The site on the Legionella aerobic respiration control sensor protein ArcB posed a mixed chemical problem. A cluster of carboxylates, a loop with exposed peptide groups and an aromatic patch lay side by side, and an antibody covering them had to compensate for the water displaced from their polar atoms. All structures and outcomes described here were computed rather than measured.

Target sequence: MNKPYRILVVEDSQPAQVVAKQHLTDLDCVVDIAADGDSAIEKCNTVPYDVVLMDLGLYPGENGFEVAKLIKTKSIHNKNTPIIVLSIHSEAQFYEQAKDAYISGFISKPFTRFEATEVVNFIGGDSFKSAI

Starting antibody Fv: VH: QVQLVQSGAEVKKPGSSVKVSCKASGYTSTSDLASWVRQAPGQGLEWIGGIKILRDSINYNAKFQGRVTITVDKSTTTAYMELSSLRSEDTAVYFCARLIKKSDREFENVWGQGTTVTVSS VL: DIQMTQSPSSLSASVGDRVTITCKASQSVLSFVAWYQQKPGKAPKFLIYAANKRASGVPDRFSGSGSGTDFTLTISSLQPEDFATYFCQQLFITPWTFGQGTKLEIK

Backbone model:
Amino acid sequence: MNKPYRILVVEDSQPAQVVAKQHLTDLDCVVDIAADGDSAIEKCNTVPYDVVLMDLGLYPGENGFEVAKLIKTKSIHNKNTPIIVLSIHSEAQFYEQAKDAYISGFISKPFTRFEATEVVNFIGGDSFKSAI
Amino acid sequence: QVQLVQSGAEVKKPGSSVKVSCKASGYTSTSDLASWVRQAPGQGLEWIGGIKILRDSINYNAKFQGRVTITVDKSTTTAYMELSSLRSEDTAVYFCARLIKKSDREFENVWGQGTTVTVSS
Amino acid sequence: DIQMTQSPSSLSASVGDRVTITCKASQSVLSFVAWYQQKPGKAPKFLIYAANKRASGVPDRFSGSGSGTDFTLTISSLQPEDFATYFCQQLFITPWTFGQGTKLEIK
Repeated sequence: MNKPYRILVVEDSQPAQVVAKQHLTDLDCVVDIAADGDSAIEKCNTVPYDVVLMDLGLYPGENGFEVAKLIKTKSIHNKNTPIIVLSIHSEAQFYEQAKDAYISGFISKPFTRFEATEVVNFIGGDSFKSAI
Repeated sequence: QVQLVQSGAEVKKPGSSVKVSCKASGYTSTSDLASWVRQAPGQGLEWIGGIKILRDSINYNAKFQGRVTITVDKSTTTAYMELSSLRSEDTAVYFCARLIKKSDREFENVWGQGTTVTVSS
Repeated sequence: DIQMTQSPSSLSASVGDRVTITCKASQSVLSFVAWYQQKPGKAPKFLIYAANKRASGVPDRFSGSGSGTDFTLTISSLQPEDFATYFCQQLFITPWTFGQGTKLEIK
């Protein structure tokens, strides 16, 4: 039996955390939750993840691109970990910011079983449709 | 409930420095953003800089970089903003503000009462 | 720096009117926009964050909309206590710039 994928979900909304965790756990992933940027950075400093799912809309004064950039530039364990952005916005609106923050791809909200399957397939070597 | 109390009004000469304090009382959160904003007489709001307290991440508006220092004394829950090489155009009301995380998507945005700094020769 | 340009600079309206204030960013800020109300001699009060979400305790006559570069604050039925100056602010990229303000006067 293969080792399960370990996924960090960065999301400040408890209902959204529960939905994402349920769908990914149903696909045999181990899911950690970070409710804010500080928690995400701390977890990334101690745990290697297969992917980080990053909601852009965190608390006021903190956007997911800033958090992603800090992880990719500061984390010992997750410098090479793909970061996938969860967004209700079109990728065209933030392509330049995503490149500057080393974002690997985008997934539309709402996060469903289909999006969770895309994440698992991406970790397994497939490309996202909205990969950068 | 969190309250922010700032130090009193200051009158300064050009070329001097001012240090404004902002003390939080009733504070219970460990994750917040402290910001400084100023407003010249009859003018709009201008962001000076801010600090994400837990990660000690400071950002300054480049307009003030080299002249402004923002610090936090966590033991007294007091933020400070020091502006040096004062000019007459630095005459303004200086506000401190905190964005304090409460729970799932809940936060509290609290502002101090403002500190009037007058720079005149 | 990202410039935030508000329109109009001032307006007059009567109690009960629907009021719309706009804010345009010089580049996309996605939905990272806040709106503030400031009364004379007071600190600003946080109204809207993330472009369209009301802060706690803000009446539901206040609403925000927009994404990218174009944002709108709407007051659906103006009340006497809504006389104030309103500011937008982008919170996407530092410096977190404010719009120049819109002064709302009651006729």

Numbering is sequential along each chain. Antibody residues are labelled VH or VL, and unlabelled residues belong to ArcB. The starting design served as the first running best.

In step 1, VH R55Y was predicted to be strongly deleterious. VH Arg55, in CDR-H2, had formed salt bridges with Asp38 and Glu62 and rested against Ile41. The variant could not be placed reliably, plausibly because a neutral phenol cannot balance two carboxylates.

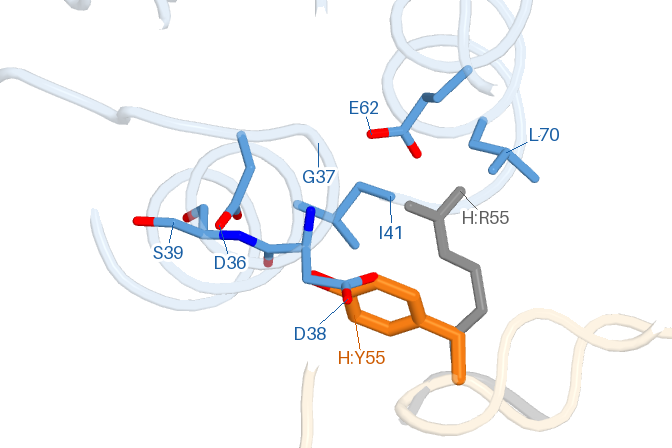
VH R55Y is overlaid on the earlier pose near Asp38, Ile41 and Glu62, with the old side chain gray, the new one orange and target residues blue. These views use one predicted model apiece and draw its polar contacts as dashes; a bond that most other predictions lack is treated as absent in the text.

Step 2, VL S28G/S31R in CDR-L1, was predicted to be neutral and was not retained. VL Ser28 had grazed Gln93, whereas the glycine backbone hydrogen-bonded to Gln97. VL Arg31 exchanged the serine's hydrogen bond to His89 for a salt bridge with Glu91, but also approached the positive Lys109. Gains and costs may have cancelled.

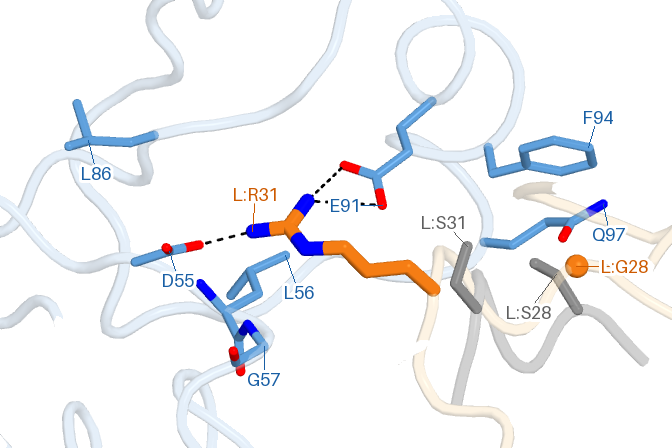
VL S28G/S31R is shown with Glu91, Phe94 and Gln97.

Step 3 combined VH R55Y with VL A51S and was far inferior by the score. VL Ala51, in CDR-L2, had made no consistent contact, and again no dependable pose emerged. Loss of the arginine seemed sufficient to explain the result.

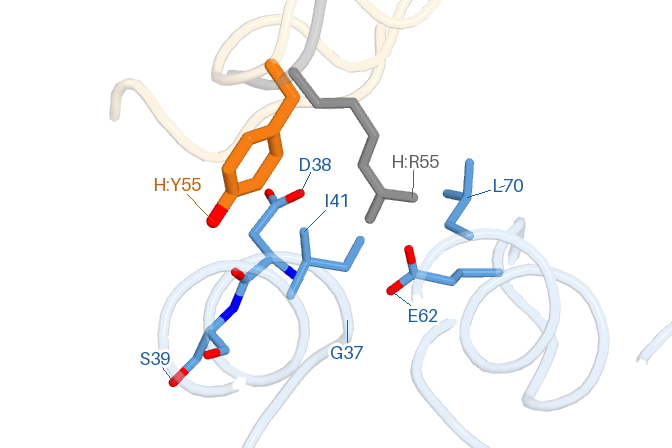
VH R55Y is superposed on the earlier pose beside Asp38, Ile41 and Glu62.

VL I93F, in step 4, was predicted to be damaging. VL Ile93 of CDR-L3 had only brushed Gln97, and the variant's placement was uncertain, so the contacts offered no explanation.

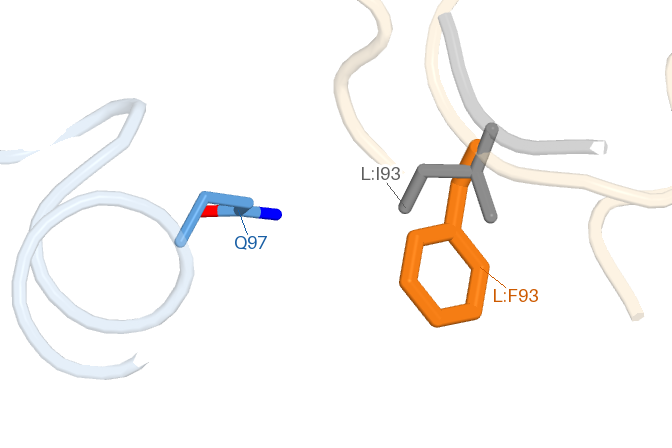
VL I93F is shown beside Gln97.

With VH R55H in step 5, the antibody was less likely to bind, by the model. No reliable pose was obtained. Histidine is shorter than arginine and mostly uncharged at neutral pH, which probably made it a poor partner for Asp38 and Glu62.

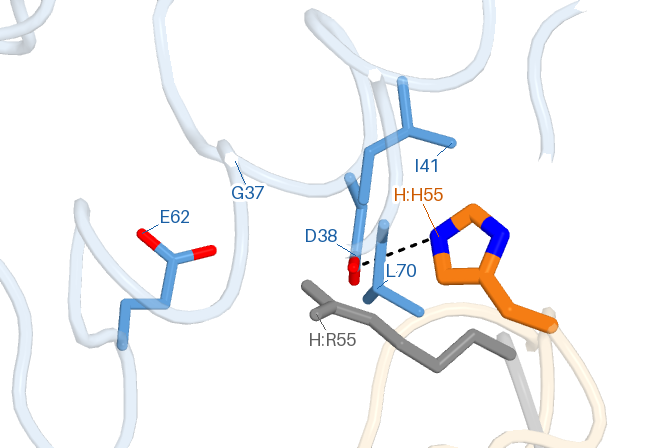
VH R55H is shown with Asp38, Ile41 and Glu62.

Step 6, VH D32K, was predicted to be beneficial and became the running best. The CDR-H1 aspartate had lacked a stable partner, while the lysine formed salt bridges with Asp36 and Asp38 and lay against Tyr59. Reversing the charge presumably suited the acidic cluster, and the longer side chain could reach it. VH Arg105 lost its packing against Asp12.

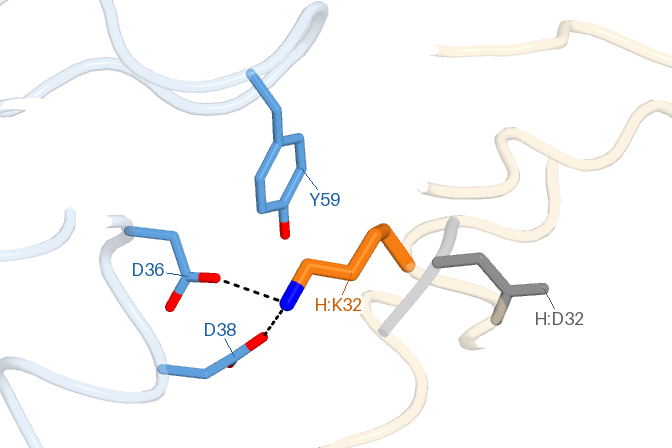
VH D32K is shown with Asp36, Asp38 and Tyr59.

In step 7, VH R55L/R105G was predicted to be severely damaging. Two positive charges were removed, and the complex had no well-defined arrangement. VH Arg105 of CDR-H3 had only skimmed Asp12, so the missing VH Arg55 salt bridges were the likelier cause, although the mutations were not separated.

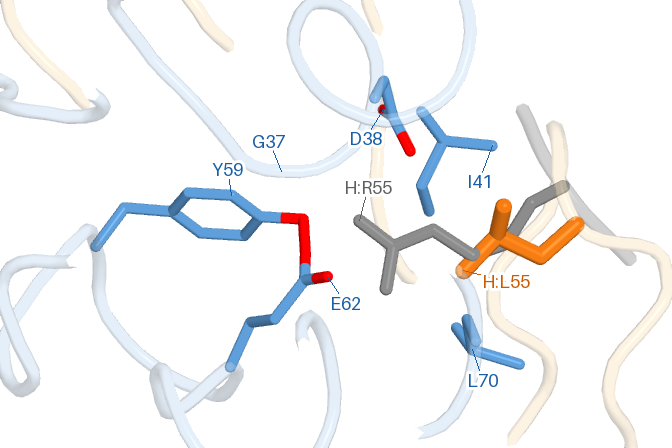
VH R55L is shown with Asp38, Ile41 and Glu62.

Step 8 paired VH F107Y with VL F32Q and was superior by the score, so both were carried forward. VH Tyr107, in CDR-H3, preserved the ring contacts with Tyr59 and Pro60. In CDR-L1, VL Phe32 had covered Leu56, Gly57 and Asn63; the glutamine kept the Gly57 contact and hydrogen-bonded to the backbone of Tyr59, Gly61 and Glu62. Elsewhere, VH Ser57 gained a hydrogen bond to Glu66, while the links from VH Lys101 to Asp36 and from VL Ser31 to His89 disappeared. An amide can satisfy exposed peptide groups as a phenyl ring cannot, but neither mutation could be credited alone.

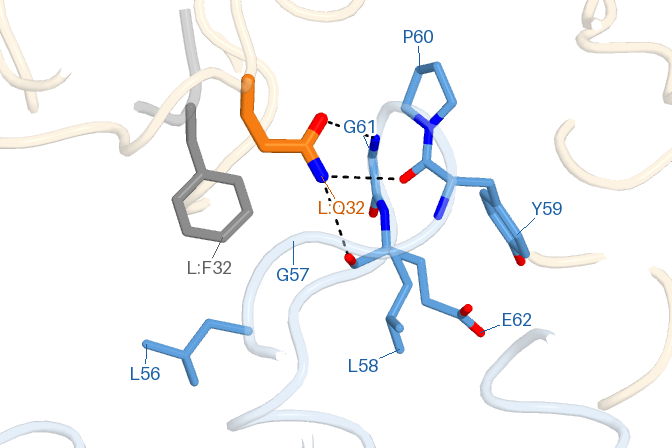
VL F32Q is shown along the target loop from Leu56 to Glu62.

VH L33G/N59R, in step 9, was much less likely to bind, by the model. VH Arg59 of CDR-H2 turned a marginal contact with Glu66 into a salt bridge, but VH Arg55 and VH Ser57 lost their own bonds to that carboxylate. VH Gly33 gave up a light touch on Pro60. Competition for Glu66, a more flexible CDR-H1, or both may have been responsible.

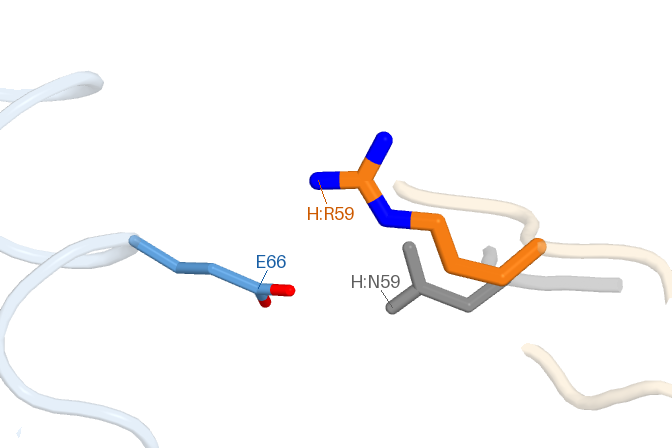
VH N59R is shown beside Glu66.

Step 10, VH L99I, was inferior by the score. The CDR-H3 leucine had fitted against both Tyr59 and Pro60, whereas isoleucine reached only Pro60. Because the two are isomers, the position of the branch appeared to matter more than size.

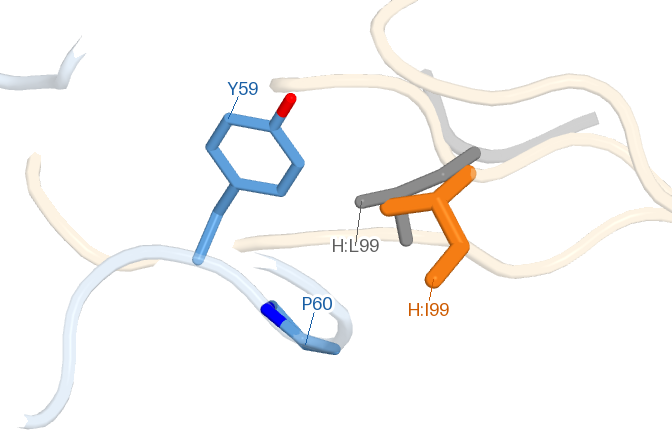
VH L99I is shown with Tyr59 and Pro60.

In step 11, VH K32Y was predicted to be deleterious. The tyrosine leaned on Asp36 and Pro60 but gave up the lysine's salt bridges to Asp36 and Asp38 and its contact with Tyr59. CDR-H2 also lost bonds to Glu66. Neutral packing was apparently a poor substitute for positive charge here.

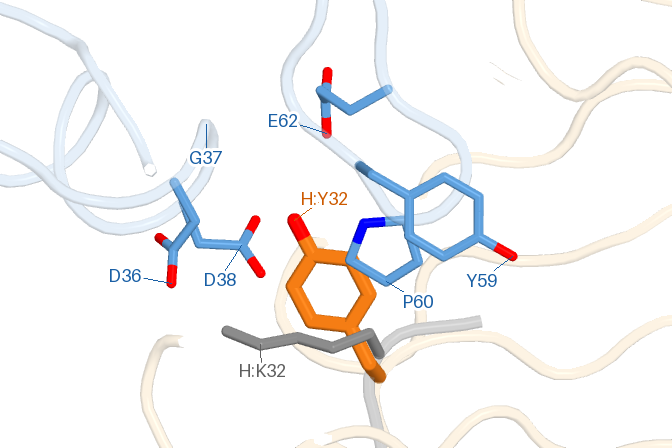
VH K32Y is shown with Asp36, Asp38, Tyr59 and Pro60.

Step 12 joined VH K52F to VL L30E and was far inferior by the score. In CDR-H2, VH Phe52 touched Gly61 and Glu62 but lacked the lysine's salt bridge to Glu66 and hydrogen bond to the Gly61 backbone. In CDR-L1, VL Glu30 traded the leucine's packing against His89 and Phe94 for hydrogen bonds to Ser87 and the Ile88 backbone. Either the lost ion pair or the cost of desolvating a carboxylate beside Leu56 could have outweighed the new bonds.

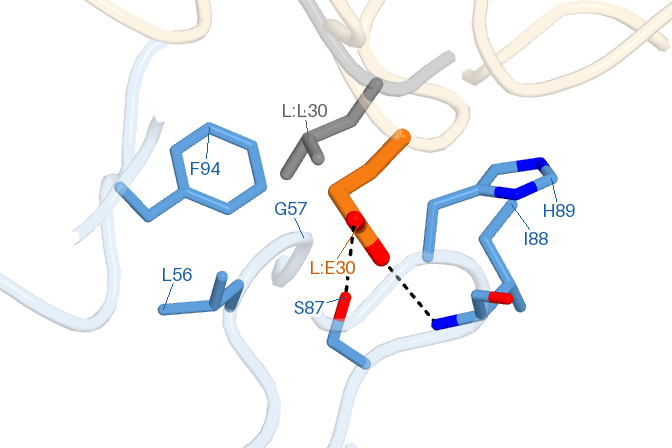
VL L30E is shown with Leu56, Ser87, Ile88, His89 and Phe94.

VH R55G, in step 13, was predicted to be highly damaging. In the running best, the arginine bridged Asp38, Glu62 and Glu66 and packed against Ile41; glycine left only a faint contact with Leu70. Aromatic, aliphatic and minimal replacements had all fared poorly, suggesting a need for both reach and charge.

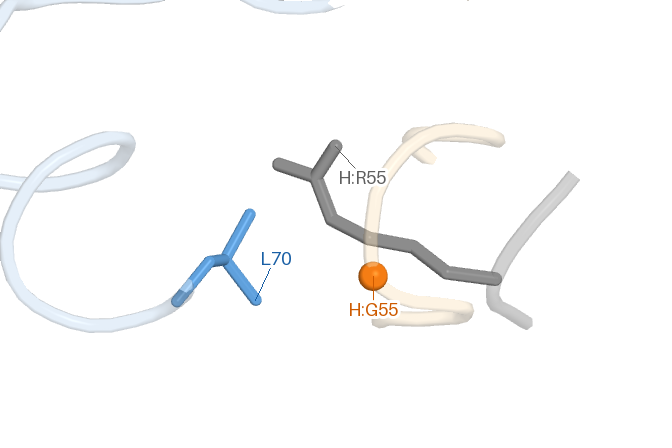
VH R55G is shown near Leu70, with the earlier antibody overlaid on the new pose.

Step 14, VL L91Q, made binding less likely, by the model. The CDR-L3 leucine had packed against Pro60 and shared a main-chain hydrogen bond with Gly61. Glutamine merely rested on Gly61, and VL Gln32 lost its bond to the Tyr59 backbone. The nonpolar side chain may have held these polar contacts in register.

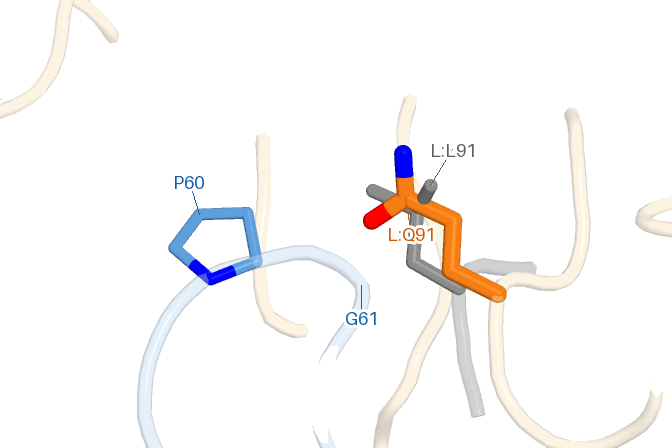
VL L91Q is shown with Pro60 and Gly61.

In step 15, VL I93F/W96F was predicted to be advantageous and became the running best. VL Phe93 extended the isoleucine's contact with Gln97 to the rings of Phe65 and Phe94, while VL Phe96 kept the tryptophan's contact with Gly61. Neighbouring VL Phe92 left Phe65 and gained Leu56. Since VL I93F alone had been unfavourable in step 4, any benefit from it presumably depended on the smaller ring at VL position 96, on the mutations retained in between, or on both.

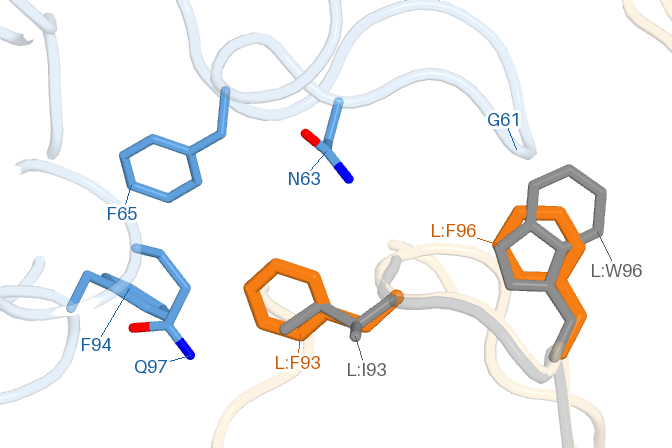
VL I93F/W96F is shown with Gly61, Phe65, Phe94 and Gln97.

Step 16, VH L99W with VL F96H, was inferior by the score. VH Trp99 kept Pro60 but lost Tyr59, as isoleucine had, and the more polar VL His96 still contacted Gly61. VH Arg55 also lost its salt bridge to Glu66. The bulky indole may have disturbed the fit, though the histidine could also have contributed.

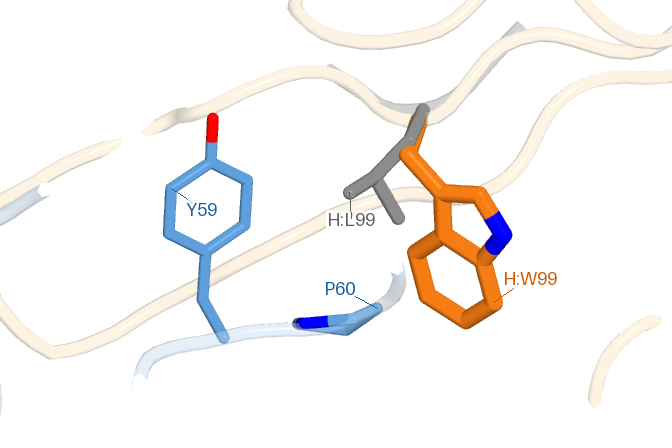
VH L99W is shown with Tyr59 and Pro60.

The best design overall came from step 15. It carried VH D32K/F107Y and VL F32Q/I93F/W96F, was far superior to the start by the score, and had a confidently predicted interface.

Final Fv sequence: VH: QVQLVQSGAEVKKPGSSVKVSCKASGYTSTSKLASWVRQAPGQGLEWIGGIKILRDSINYNAKFQGRVTITVDKSTTTAYMELSSLRSEDTAVYFCARLIKKSDREYENVWGQGTTVTVSS VL: DIQMTQSPSSLSASVGDRVTITCKASQSVLSQVAWYQQKPGKAPKFLIYAANKRASGVPDRFSGSGSGTDFTLTISSLQPEDFATYFCQQLFFTPFTFGQGTKLEIK

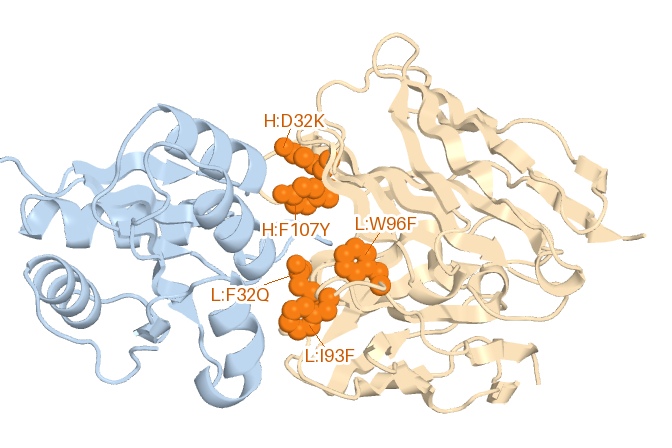
The final complex is shown with ArcB pale blue, the antibody pale orange and the side chains that differ from the start as orange spheres.

Taken together, the predictions favoured long, positive side chains facing Asp36, Asp38, Glu62 and Glu66: VH Arg55 most clearly, VH Lys32 as well, and VH Lys52 on the evidence of a paired mutation. Around Tyr59 and Pro60 they favoured leucine at VH position 99 and VL position 91. Support for VL Gln32 against the loop backbone, VH Tyr107 against Tyr59 and Pro60, VL Phe93 on the aromatic patch and VL Phe96 over Gly61 came only from combinations, as did the case for keeping VL Leu30 nonpolar. The changes to avoid, by the model, were removing positive charge from opposite the acidic cluster, reshaping the leucines against Pro60, and adding polar bonds at the expense of established contacts.